Antibody Fv designs against a Bacteroidota acyl carrier protein

The target is an acyl carrier protein from Bacteroidota, one of the small proteins that hold growing chains during fatty acid synthesis.

Target sequence: MEKQELIAKINEVLAEEFEVEIEDITPEANIKSTLMLDSLSLVDMVALIESEFGVKIKGTEVSSILTFEALYDFIYERLA

Starting Fv: VH: QVQLQETGGGLVQPGGSMKISCVTSGFTSSIQLISWVRQSPGKGLEWVAEIVHLPGLETTYYAPSVKGRFTVSRDDSQNMVYLQMNNLRAEDTGIYYCAQVGPLRRDMPYWGQGTTVTVSS VL: DIVLTQTPLTLPVSPGQRATISCRASQSVRDRRSNFLNWYQQKPGQPPKLLVHAATNLASGVPARFSGSGSGTDFTLTIHPVEPEDFATYYCQQHVQIPATFGGGTKLEIK

The two are predicted to dock like this:
Amino acid sequence: MEKQELIAKINEVLAEEFEVEIEDITPEANIKSTLMLDSLSLVDMVALIESEFGVKIKGTEVSSILTFEALYDFIYERLA
Amino acid sequence: QVQLQETGGGLVQPGGSMKISCVTSGFTSSIQLISWVRQSPGKGLEWVAEIVHLPGLETTYYAPSVKGRFTVSRDDSQNMVYLQMNNLRAEDTGIYYCAQVGPLRRDMPYWGQGTTVTVSS
Amino acid sequence: DIVLTQTPLTLPVSPGQRATISCRASQSVRDRRSNFLNWYQQKPGQPPKLLVHAATNLASGVPARFSGSGSGTDFTLTIHPVEPEDFATYYCQQHVQIPATFGGGTKLEIK
């Protein structure tokens, strides 16, 4: 899957699940504030990524994935 | 498949302490959410505590009725979740279940058989 | 805290009939696109068994005679037709926020 196609799919999945406007999901935007995550819904996001893409995110990793661009890169690098 | 089993219940005096355990197996995700839910004839089902675990990130939650007296913890190496109960009261009497919580769904599809805690003089 | 009020407390029905159990929440249990309202069946000496998640979705292996409906604050579990194995206590539960809470239960009894 091309990286741009992956990015489009990630944004679609996140916008639908968290009921946010897809145009608010930009590479430089902060994930937590854009998706309005708290500690439970952060875990929901991690579970959603695992379910949709097969990519596991550890707690030590999620704390350093602050922007959507970082998330895209993280997922892309781990897809087989 | 996911399996849960509680152990450690019994009789305890008011003001006493007890630690009960939940043995877990069959989890396929690194995400583990486990709740303790108790049941008594007078109060029905009551959510008591929850532990939310990812490797390197762990958060615990408590019902107001037990906050400050109960502590939930987890031991990765033994696949165990514990509930430490201090300053027990008669109203803490009941059957204690551990249940797996679905992270996205926030339902409880898997439950243990329960362990009975009796707080009585 | 979100209080869940179930009605009726006891519901006598005959096998083959329709049973309707209500759960009303003191606040909305909707978050994002989901209603975090679940239904459980419990028989004596057994743990609760998940029947419905997200208000309307049957759990795996649950017969089609069970259905959930509702949104926001008002929810219904319907059993039609009632079978002999369905006589049990039914609980609704919300997990939209901490603390998670359960309804008081509805005992489905043979008429």
């Amino acid at each position: 899957m091309e990286k741009q196609e992956l990015i489009a799919k990630i944004n679609e999945v996140l916008a639908e699940e968290f009921e946010v406007e897809i145009e608010d999901i930009t590479p430089e935007a902060n994930i937590k504030s854009t998706l309005m995550l708290d500690s439970l819904s952060l875990v929901d996001m991690v579970a959603l990524i695992e379910s949709e893409f097969g990519v596991k995110i550890k707690g030590t990793e999620v704390s350093s994935i602050l922007t959507f661009e970082a998330l895209y890169d993280f997922i892309y690098e781990r897809l087989a | 498949q996911v399996q849960l089993q509680e152990t450690g219940g019994g009789l305890v005096q008011p003001g006493g302490s007890m630690k009960i355990s939940c043995v877990t197996s069959g989890f396929t995700s690194s995400i583990q959410l486990i709740s303790w839910v108790r049941q008594s004839p007078g109060k029905g089902l009551e959510w008591v505590a929850e532990i939310v675990h990812l490797p390197g990130l762990e958060t615990t939650y408590y019902a107001p009725s037990v906050k400050g007296r109960f502590t939930v913890s987890r031991d990765d190496s033994q696949n165990m979740v514990y509930l430490q109960m201090n300053n027990l009261r008669a109203e803490d009497t009941g059957i204690y279940y551990c249940a797996q919580v679905g992270p996205l769904r926030r339902d409880m599809p898997y439950w243990g058989q329960g362990t009975t805690v009796t707080v009585s003089s | 805290d979100i209080v869940l009020t179930q009605t009726p407390l006891t519901l006598p029905v005959s096998p083959g009939q329709r049973a309707t159990i209500s759960c009303r929440a003191s606040q909305s249990v909707r978050d994002r696109r989901s209603n975090f309202l679940n239904w459980y069946q419990q028989k004596p000496g057994q743990p609760p068994k998940l029947l419905v998640h997200a208000a309307t979705n049957l759990a795996s292996g649950v017969p089609a005679r069970f259905s959930g409906s509702g949104s926001g604050t008002d929810f219904t579990l319907t059993i039609h037709p009632v079978e002999p194995e369905d006589f049990a206590t039914y609980y609704c539960q919300q997990h939209v926020q901490i603390p998670a809470t359960f309804g008081g239960g509805t005992k489905l009894e043979i008429k």

The site centres on the target helix running from Ser39 past Glu50, flanked by the acidic Glu16 to Glu19 stretch and the Lys56 to Thr60 loop. Numbering is sequential along each chain, without an antibody scheme. Residues labelled VH or VL are the binder's. All structures and binding outcomes here are computer predictions, with no assay behind them. Each design is compared with its parent, the best design up to that point.

Design 1. VL Asn35 to Ser, in CDR-L1, scores level with the parent and is not kept. Neither small polar side chain makes a lasting contact with the target, which probably explains the indifference.

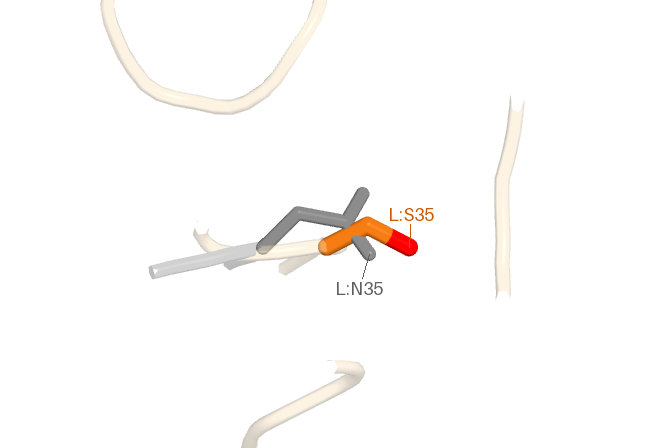
VL Asn35 to Ser, with no target residue near enough to draw; close-ups show old side chains in gray, new ones in orange and target residues in blue. Dashes in these pictures mark polar contacts in a single prediction; a bond that most other predictions lack is treated as absent in the text.

Design 2. VH Leu104 to Tyr, in CDR-H3, underperforms in silico. Leucine lies against target Asp44, Ala47 and Leu48. Tyrosine keeps Asp44 and reaches Glu17 but leaves the two nonpolar residues, and VL Arg32 loses its salt bridges to target Glu17 and Asp44. The ring seems to fit this spot less well than a branched aliphatic chain.

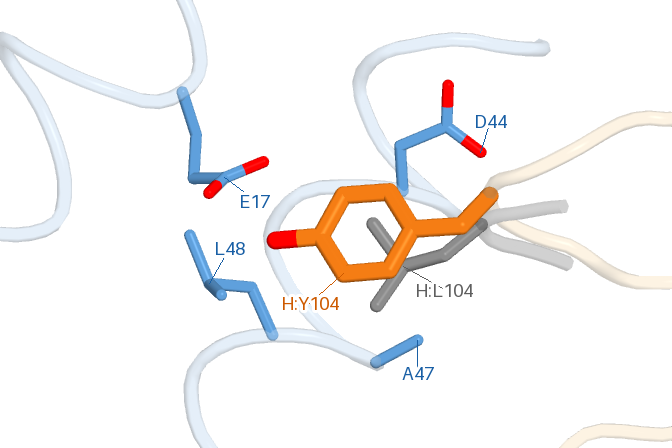
VH Leu104 to Tyr beside target Glu17, Asp44, Ala47 and Leu48.

Design 3. With VH Gly102 to Lys and VH Arg106 to Ser, both in CDR-H3, the modelled interaction gets weaker. Arginine forms a salt bridge with target Asp44 that the short, neutral serine cannot replace. Position 102 has no stable contact before or after. The lost charge pair is a likely cause, though the lysine may contribute.

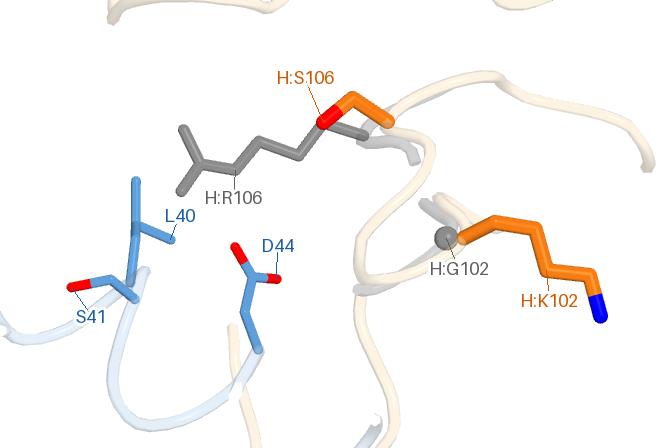
VH Gly102 to Lys and VH Arg106 to Ser near target Leu40, Ser41 and Asp44.

Design 4. VH Ile31 to Val, in CDR-H1, comes out ahead in the prediction and becomes the parent. Valine is one carbon smaller and covers the same target residues, Val46 and Ala47. Hydrogen bonding to target Glu50 passes from VH Ser29 to the backbone of VH Ser30, so the smaller side chain may let the loop settle better against the helix.

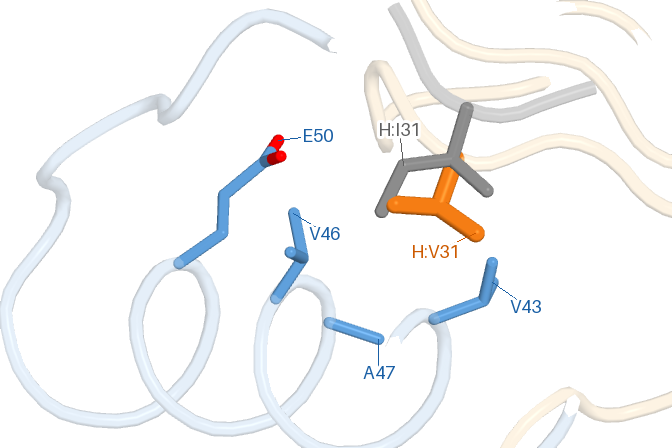
VH Ile31 to Val with target Val43, Val46, Ala47 and Glu50.

Design 5. VH Thr28 to Ser and VH Ser29 to Arg in CDR-H1, with VH Gly56 to Ser in CDR-H2, score below the parent. All three positions only graze the target before and after, the first two around Glu50 and the third around Thr60. The new arginine forms no salt bridge with that glutamate. The contacts do not explain the drop.

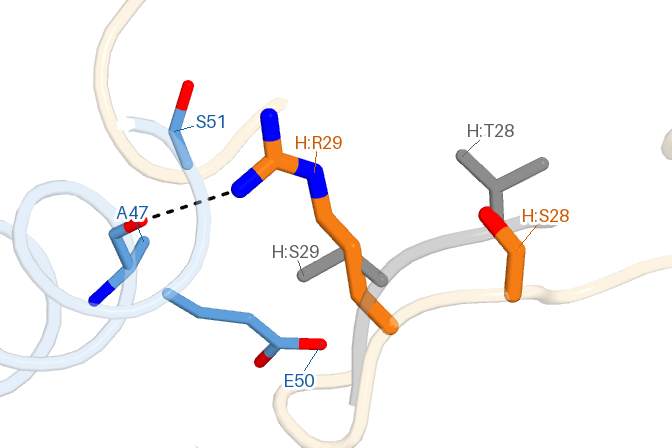
VH Thr28 to Ser and VH Ser29 to Arg near target Ala47, Glu50 and Ser51.

Design 6. VH Val31 to Tyr in CDR-H1, paired with VH Pro55 to Asn in CDR-H2, comes out behind in the prediction. Tyrosine keeps target Ala47 but trades Val46 for Val43, and VH Ser30 loses its hydrogen bonds to target Glu50. Asparagine retains the backbone hydrogen bond to target Gly59 and adds one to Thr60. Bulk at position 31 is the likelier problem, although the two substitutions are not separated.

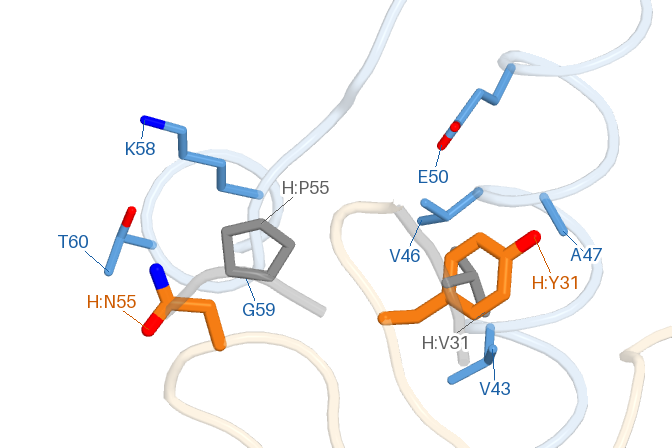
VH Val31 to Tyr and VH Pro55 to Asn with target Val43, Val46, Ala47, Glu50 and Lys58 to Thr60.

Design 7. VH Pro103 to His in CDR-H3 and VL Arg33 to Tyr in CDR-L1 make the modelled interaction much weaker. Histidine touches target Ala47 as proline does. Tyrosine rests against target Phe18 and Glu19 but loses the arginine's salt bridge and backbone hydrogen bond to Glu19. The cost could come from removing a positive charge by the acidic stretch, from losing proline's rigidity, or both.

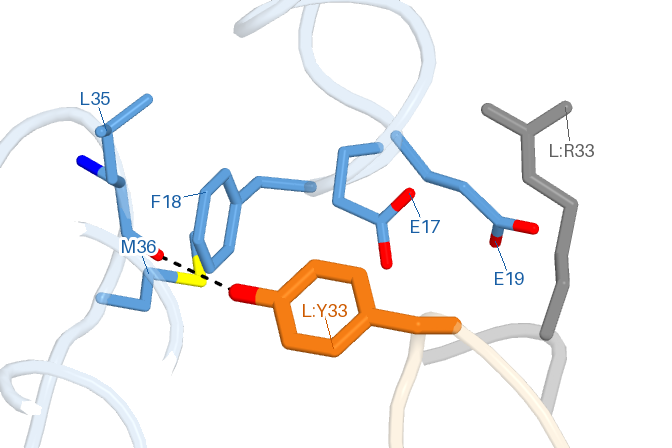
VL Arg33 to Tyr near target Glu17, Phe18, Glu19, Leu35 and Met36, with the old binder laid onto the new pose.

Design 8. VH Val31 to Ile in CDR-H1, with VH Val101 to Gly in CDR-H3, underperforms the parent in silico. Isoleucine adds target Val43 to the Val46 and Ala47 contacts, while position 101 has no lasting contact either way. VL Arg33 loses its salt bridge to target Glu19. The result agrees with the preference for valine in design 4, though glycine may also loosen CDR-H3.

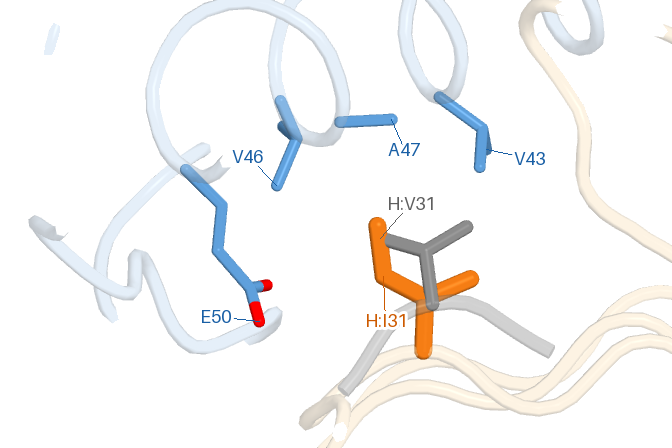
VH Val31 to Ile with target Val43, Val46, Ala47 and Glu50.

Design 9. VL Arg30 to Tyr, in CDR-L1, leaves the prediction about unchanged and is not kept. In this parent the arginine has no stable contact, and tyrosine only brushes target Glu19. VL Arg33 moves from target Glu19 to Phe18 and a salt bridge with Glu17, apparently an even exchange.

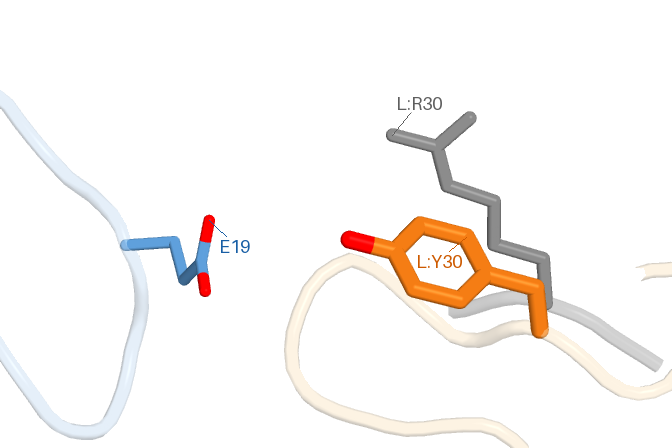
VL Arg30 to Tyr beside target Glu19.

Design 10. VH Leu54 to Ile in CDR-H2, VH Leu104 to Ile in CDR-H3 and VL Arg32 to Val in CDR-L1 together score about level, so the parent stays. VH Ile54 keeps target Val46 and exchanges Gly59 for Val43 and Lys58. VH Ile104 keeps target Asp44 and Leu48 and exchanges Glu17 for Ala47. VL Val32 touches target Met36 but gives up the arginine's contacts with Phe18 and Glu19 and its hydrogen bonds to the Leu35 and Met36 backbone. The isoleucines preserve aliphatic packing and appear tolerated, though gains and losses could be cancelling.

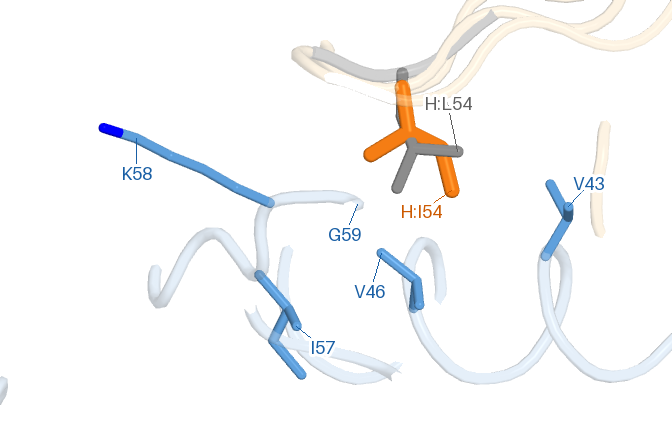
VH Leu54 to Ile with target Val43, Val46 and Ile57 to Gly59.

Design 11. VH Leu54 to Tyr, in CDR-H2, scores far below the parent. Leucine spans target Val46 on the helix and Gly59 on the loop. Tyrosine leaves Val46 and lies along Lys58, Gly59 and Val62. As the only substitution, it accounts for the loss, probably because the large ring cannot sit where leucine meets the helix.

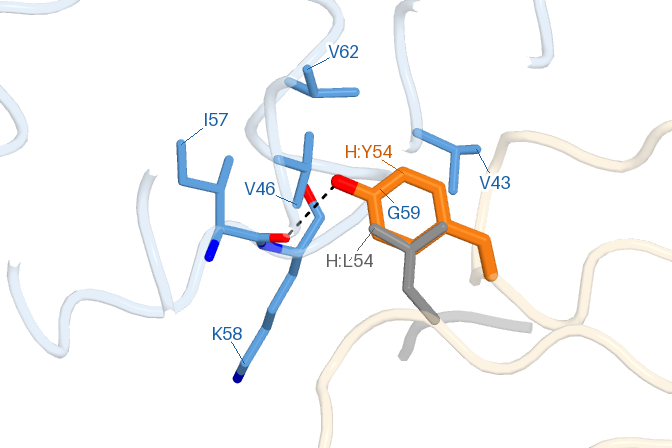
VH Leu54 to Tyr with target Val43, Val46, Ile57 to Gly59 and Val62.

Design 12. VH Ile34 to Val in CDR-H1, VH Gly102 to Leu in CDR-H3 and VL Arg30 to Tyr in CDR-L1 outperform the parent in silico, and all three carry forward. Tyrosine now rests on target Glu19 and hydrogen bonds to it, where arginine had no stable contact. Neither VH position holds the target before or after, but VH Leu104 gains target Ala47, VH Arg106 gains Leu40, and VL Arg32 regains its salt bridge to Glu17. Since the tyrosine alone changes little in design 9, the VH substitutions may help by shaping the loops.

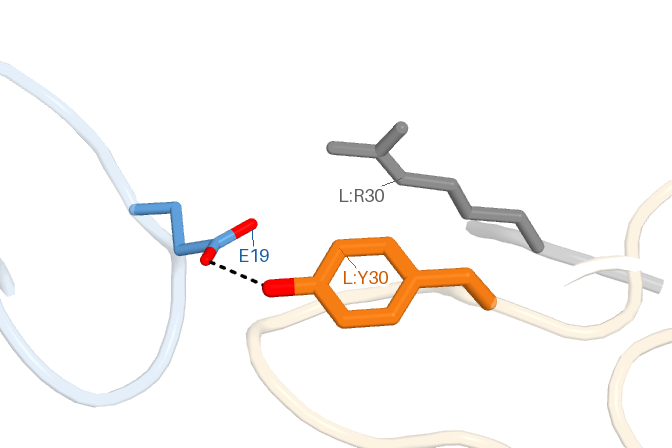
VL Arg30 to Tyr next to target Glu19.

Design 13. VH Pro55 to Glu in CDR-H2 and VL Tyr30 to Arg in CDR-L1 make the modelled interaction stronger, giving a new parent. Glutamate keeps the backbone hydrogen bond to target Gly59, adds one to Thr60 and lies against Lys58, though without a salt bridge. The restored arginine replaces tyrosine's hydrogen bond to target Glu19 with a salt bridge. Both charges complement their surroundings, and either could supply the gain.

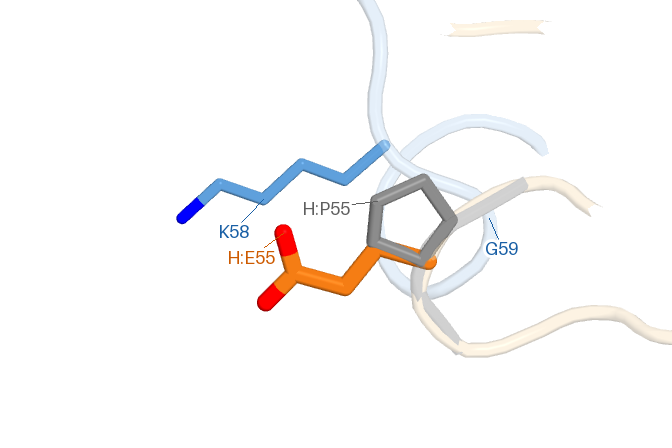
VH Pro55 to Glu with target Lys58 and Gly59.

Design 14. VH Leu54 to Glu, VH Gly56 to Ser and VH Leu57 to Ile, all in CDR-H2, come out far behind in the prediction. VH Glu54 hydrogen bonds to the target Gly59 backbone but loses leucine's contacts with Val46 and Lys58. Position 56 stays peripheral, and position 57 still touches target Gly59. VH Glu55 loses its backbone bonds to target Gly59 and Thr60. Replacing a hydrophobic side chain with a charge is a plausible cause, as is losing the glycine's flexibility.

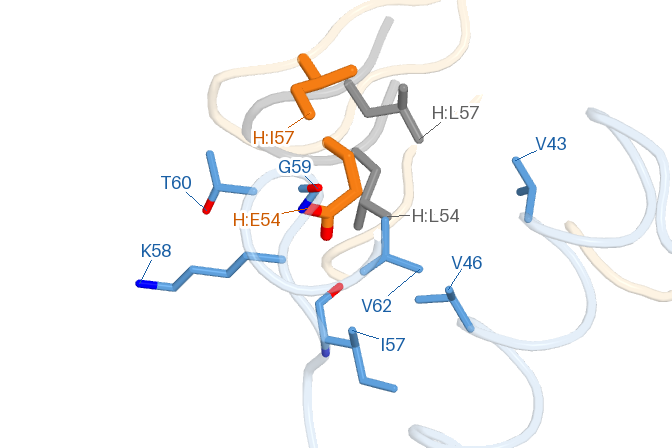
VH Leu54 to Glu and VH Leu57 to Ile with target Val43, Val46, Ile57 to Thr60 and Val62.

Design 15. VH Leu54 to Gln in CDR-H2, VH Arg106 to Val in CDR-H3 and VL Arg33 to Leu in CDR-L1 underperform by a wide margin in silico. In the parent, the leucine touches target Val46, Lys58 and Gly59, VH Arg106 touches Leu40 and pairs with Asp44, and VL Arg33 rests on Glu19. The new complex is too uncertain for its contacts to be read, so the loss cannot be assigned to any one substitution.

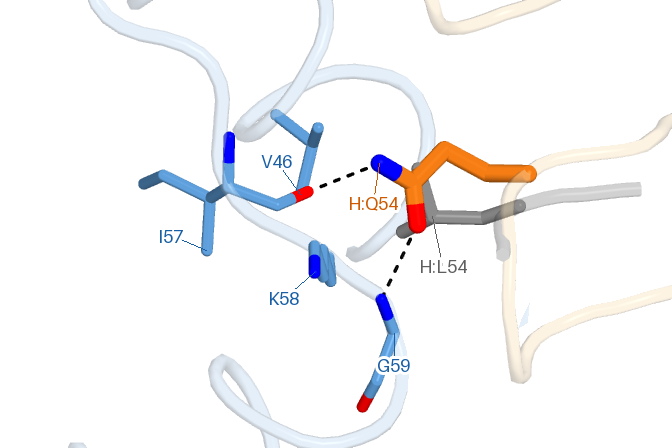
VH Leu54 to Gln with target Val46 and Ile57 to Gly59.

Design 16. VH Pro103 to Asn in CDR-H3, with VL Arg30 to Ala in CDR-L1, scores far below the parent. Asparagine keeps proline's contact with target Ala47, while alanine loses the salt bridge to Glu19. As in design 7, the proline and a CDR-L1 arginine go together, so loop rigidity and charge remain competing explanations.

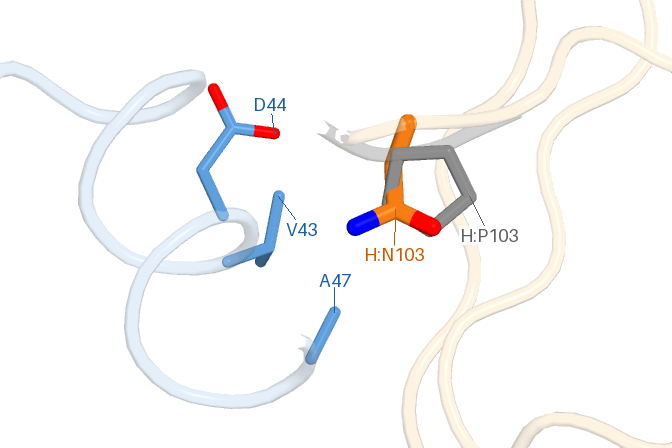
VH Pro103 to Asn with target Val43, Asp44 and Ala47.

Design 17. With VH Leu54 to Ser in CDR-H2 and VH Leu104 to Phe in CDR-H3, the modelled interaction gets much weaker. Serine loses target Val46 and Lys58 and only skims Gly59. Phenylalanine keeps its contact and backbone hydrogen bond with target Asp44 but loses Glu17, Ala47 and Leu48, echoing the tyrosine in design 2. VL Arg30 and VL Arg32 also lose salt bridges to target Glu19 and Glu17, respectively. Poorer hydrophobic packing at both positions probably contributes.

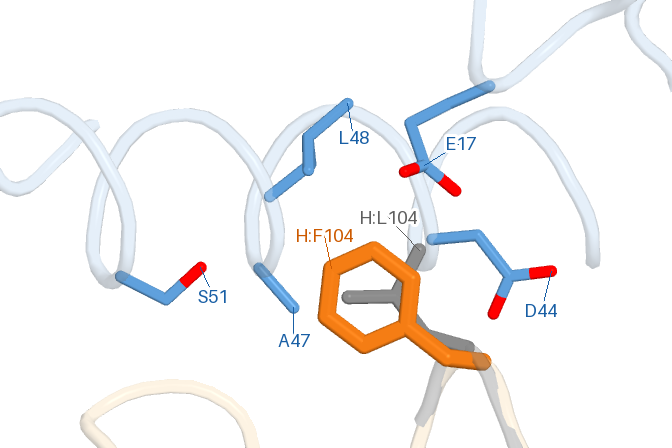
VH Leu104 to Phe with target Glu17, Asp44, Ala47, Leu48 and Ser51.

The best overall is design 13, which scores far above the starting Fv and has a confidently predicted interface. It carries VH Ile31 to Val, VH Ile34 to Val, VH Pro55 to Glu and VH Gly102 to Leu, with VL back at its starting sequence.

Final Fv: VH: QVQLQETGGGLVQPGGSMKISCVTSGFTSSVQLVSWVRQSPGKGLEWVAEIVHLEGLETTYYAPSVKGRFTVSRDDSQNMVYLQMNNLRAEDTGIYYCAQVLPLRRDMPYWGQGTTVTVSS VL: DIVLTQTPLTLPVSPGQRATISCRASQSVRDRRSNFLNWYQQKPGQPPKLLVHAATNLASGVPARFSGSGSGTDFTLTIHPVEPEDFATYYCQQHVQIPATFGGGTKLEIK

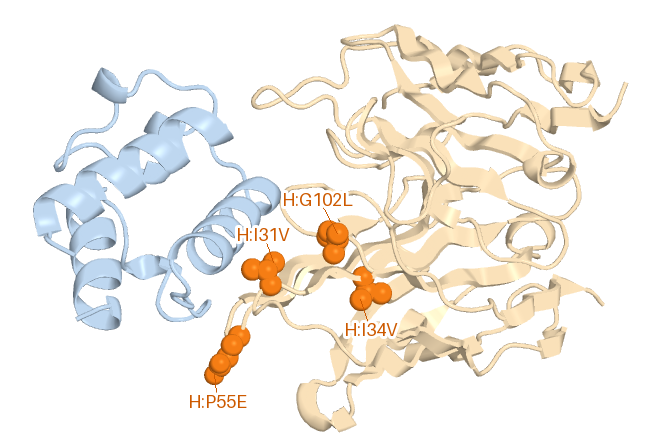
The final complex, with the target in pale blue, the binder in pale orange and side chains that differ from the start as orange spheres.

The predictions favor aliphatic side chains against the target's nonpolar helix face: valine at VH 31 over Val43, Val46 and Ala47, leucine at VH 54 between Val46 and the Lys58 to Gly59 loop, and leucine at VH 104 over Ala47 and Leu48. Isoleucine appears tolerated at the last two. Around this core, the best model has VH Ser30 hydrogen bonding to target Glu50, framework VH Tyr61 to Ser39, and the VH Glu55 backbone to Gly59 and Thr60.

The predictions also favor positive charge facing the target's acidic residues, with VH Arg106 at Asp44, VL Arg32 at Glu17 and Asp44, and VL Arg30 and Arg33 at Glu19. The individual arginines are less firmly established, since some designs replace VL Arg30 or Arg32 without a predicted loss.

The clearest things to avoid are tyrosines at VH 54 and VH 104, each of which weakens the modelled interaction by itself. On evidence from combined substitutions only, the predictions also disfavor tyrosine at VH 31, phenylalanine at VH 104, polar or charged residues at VH 54, and the replacement of VH Gly56, VH Pro103, VH Arg106 or VL Arg33.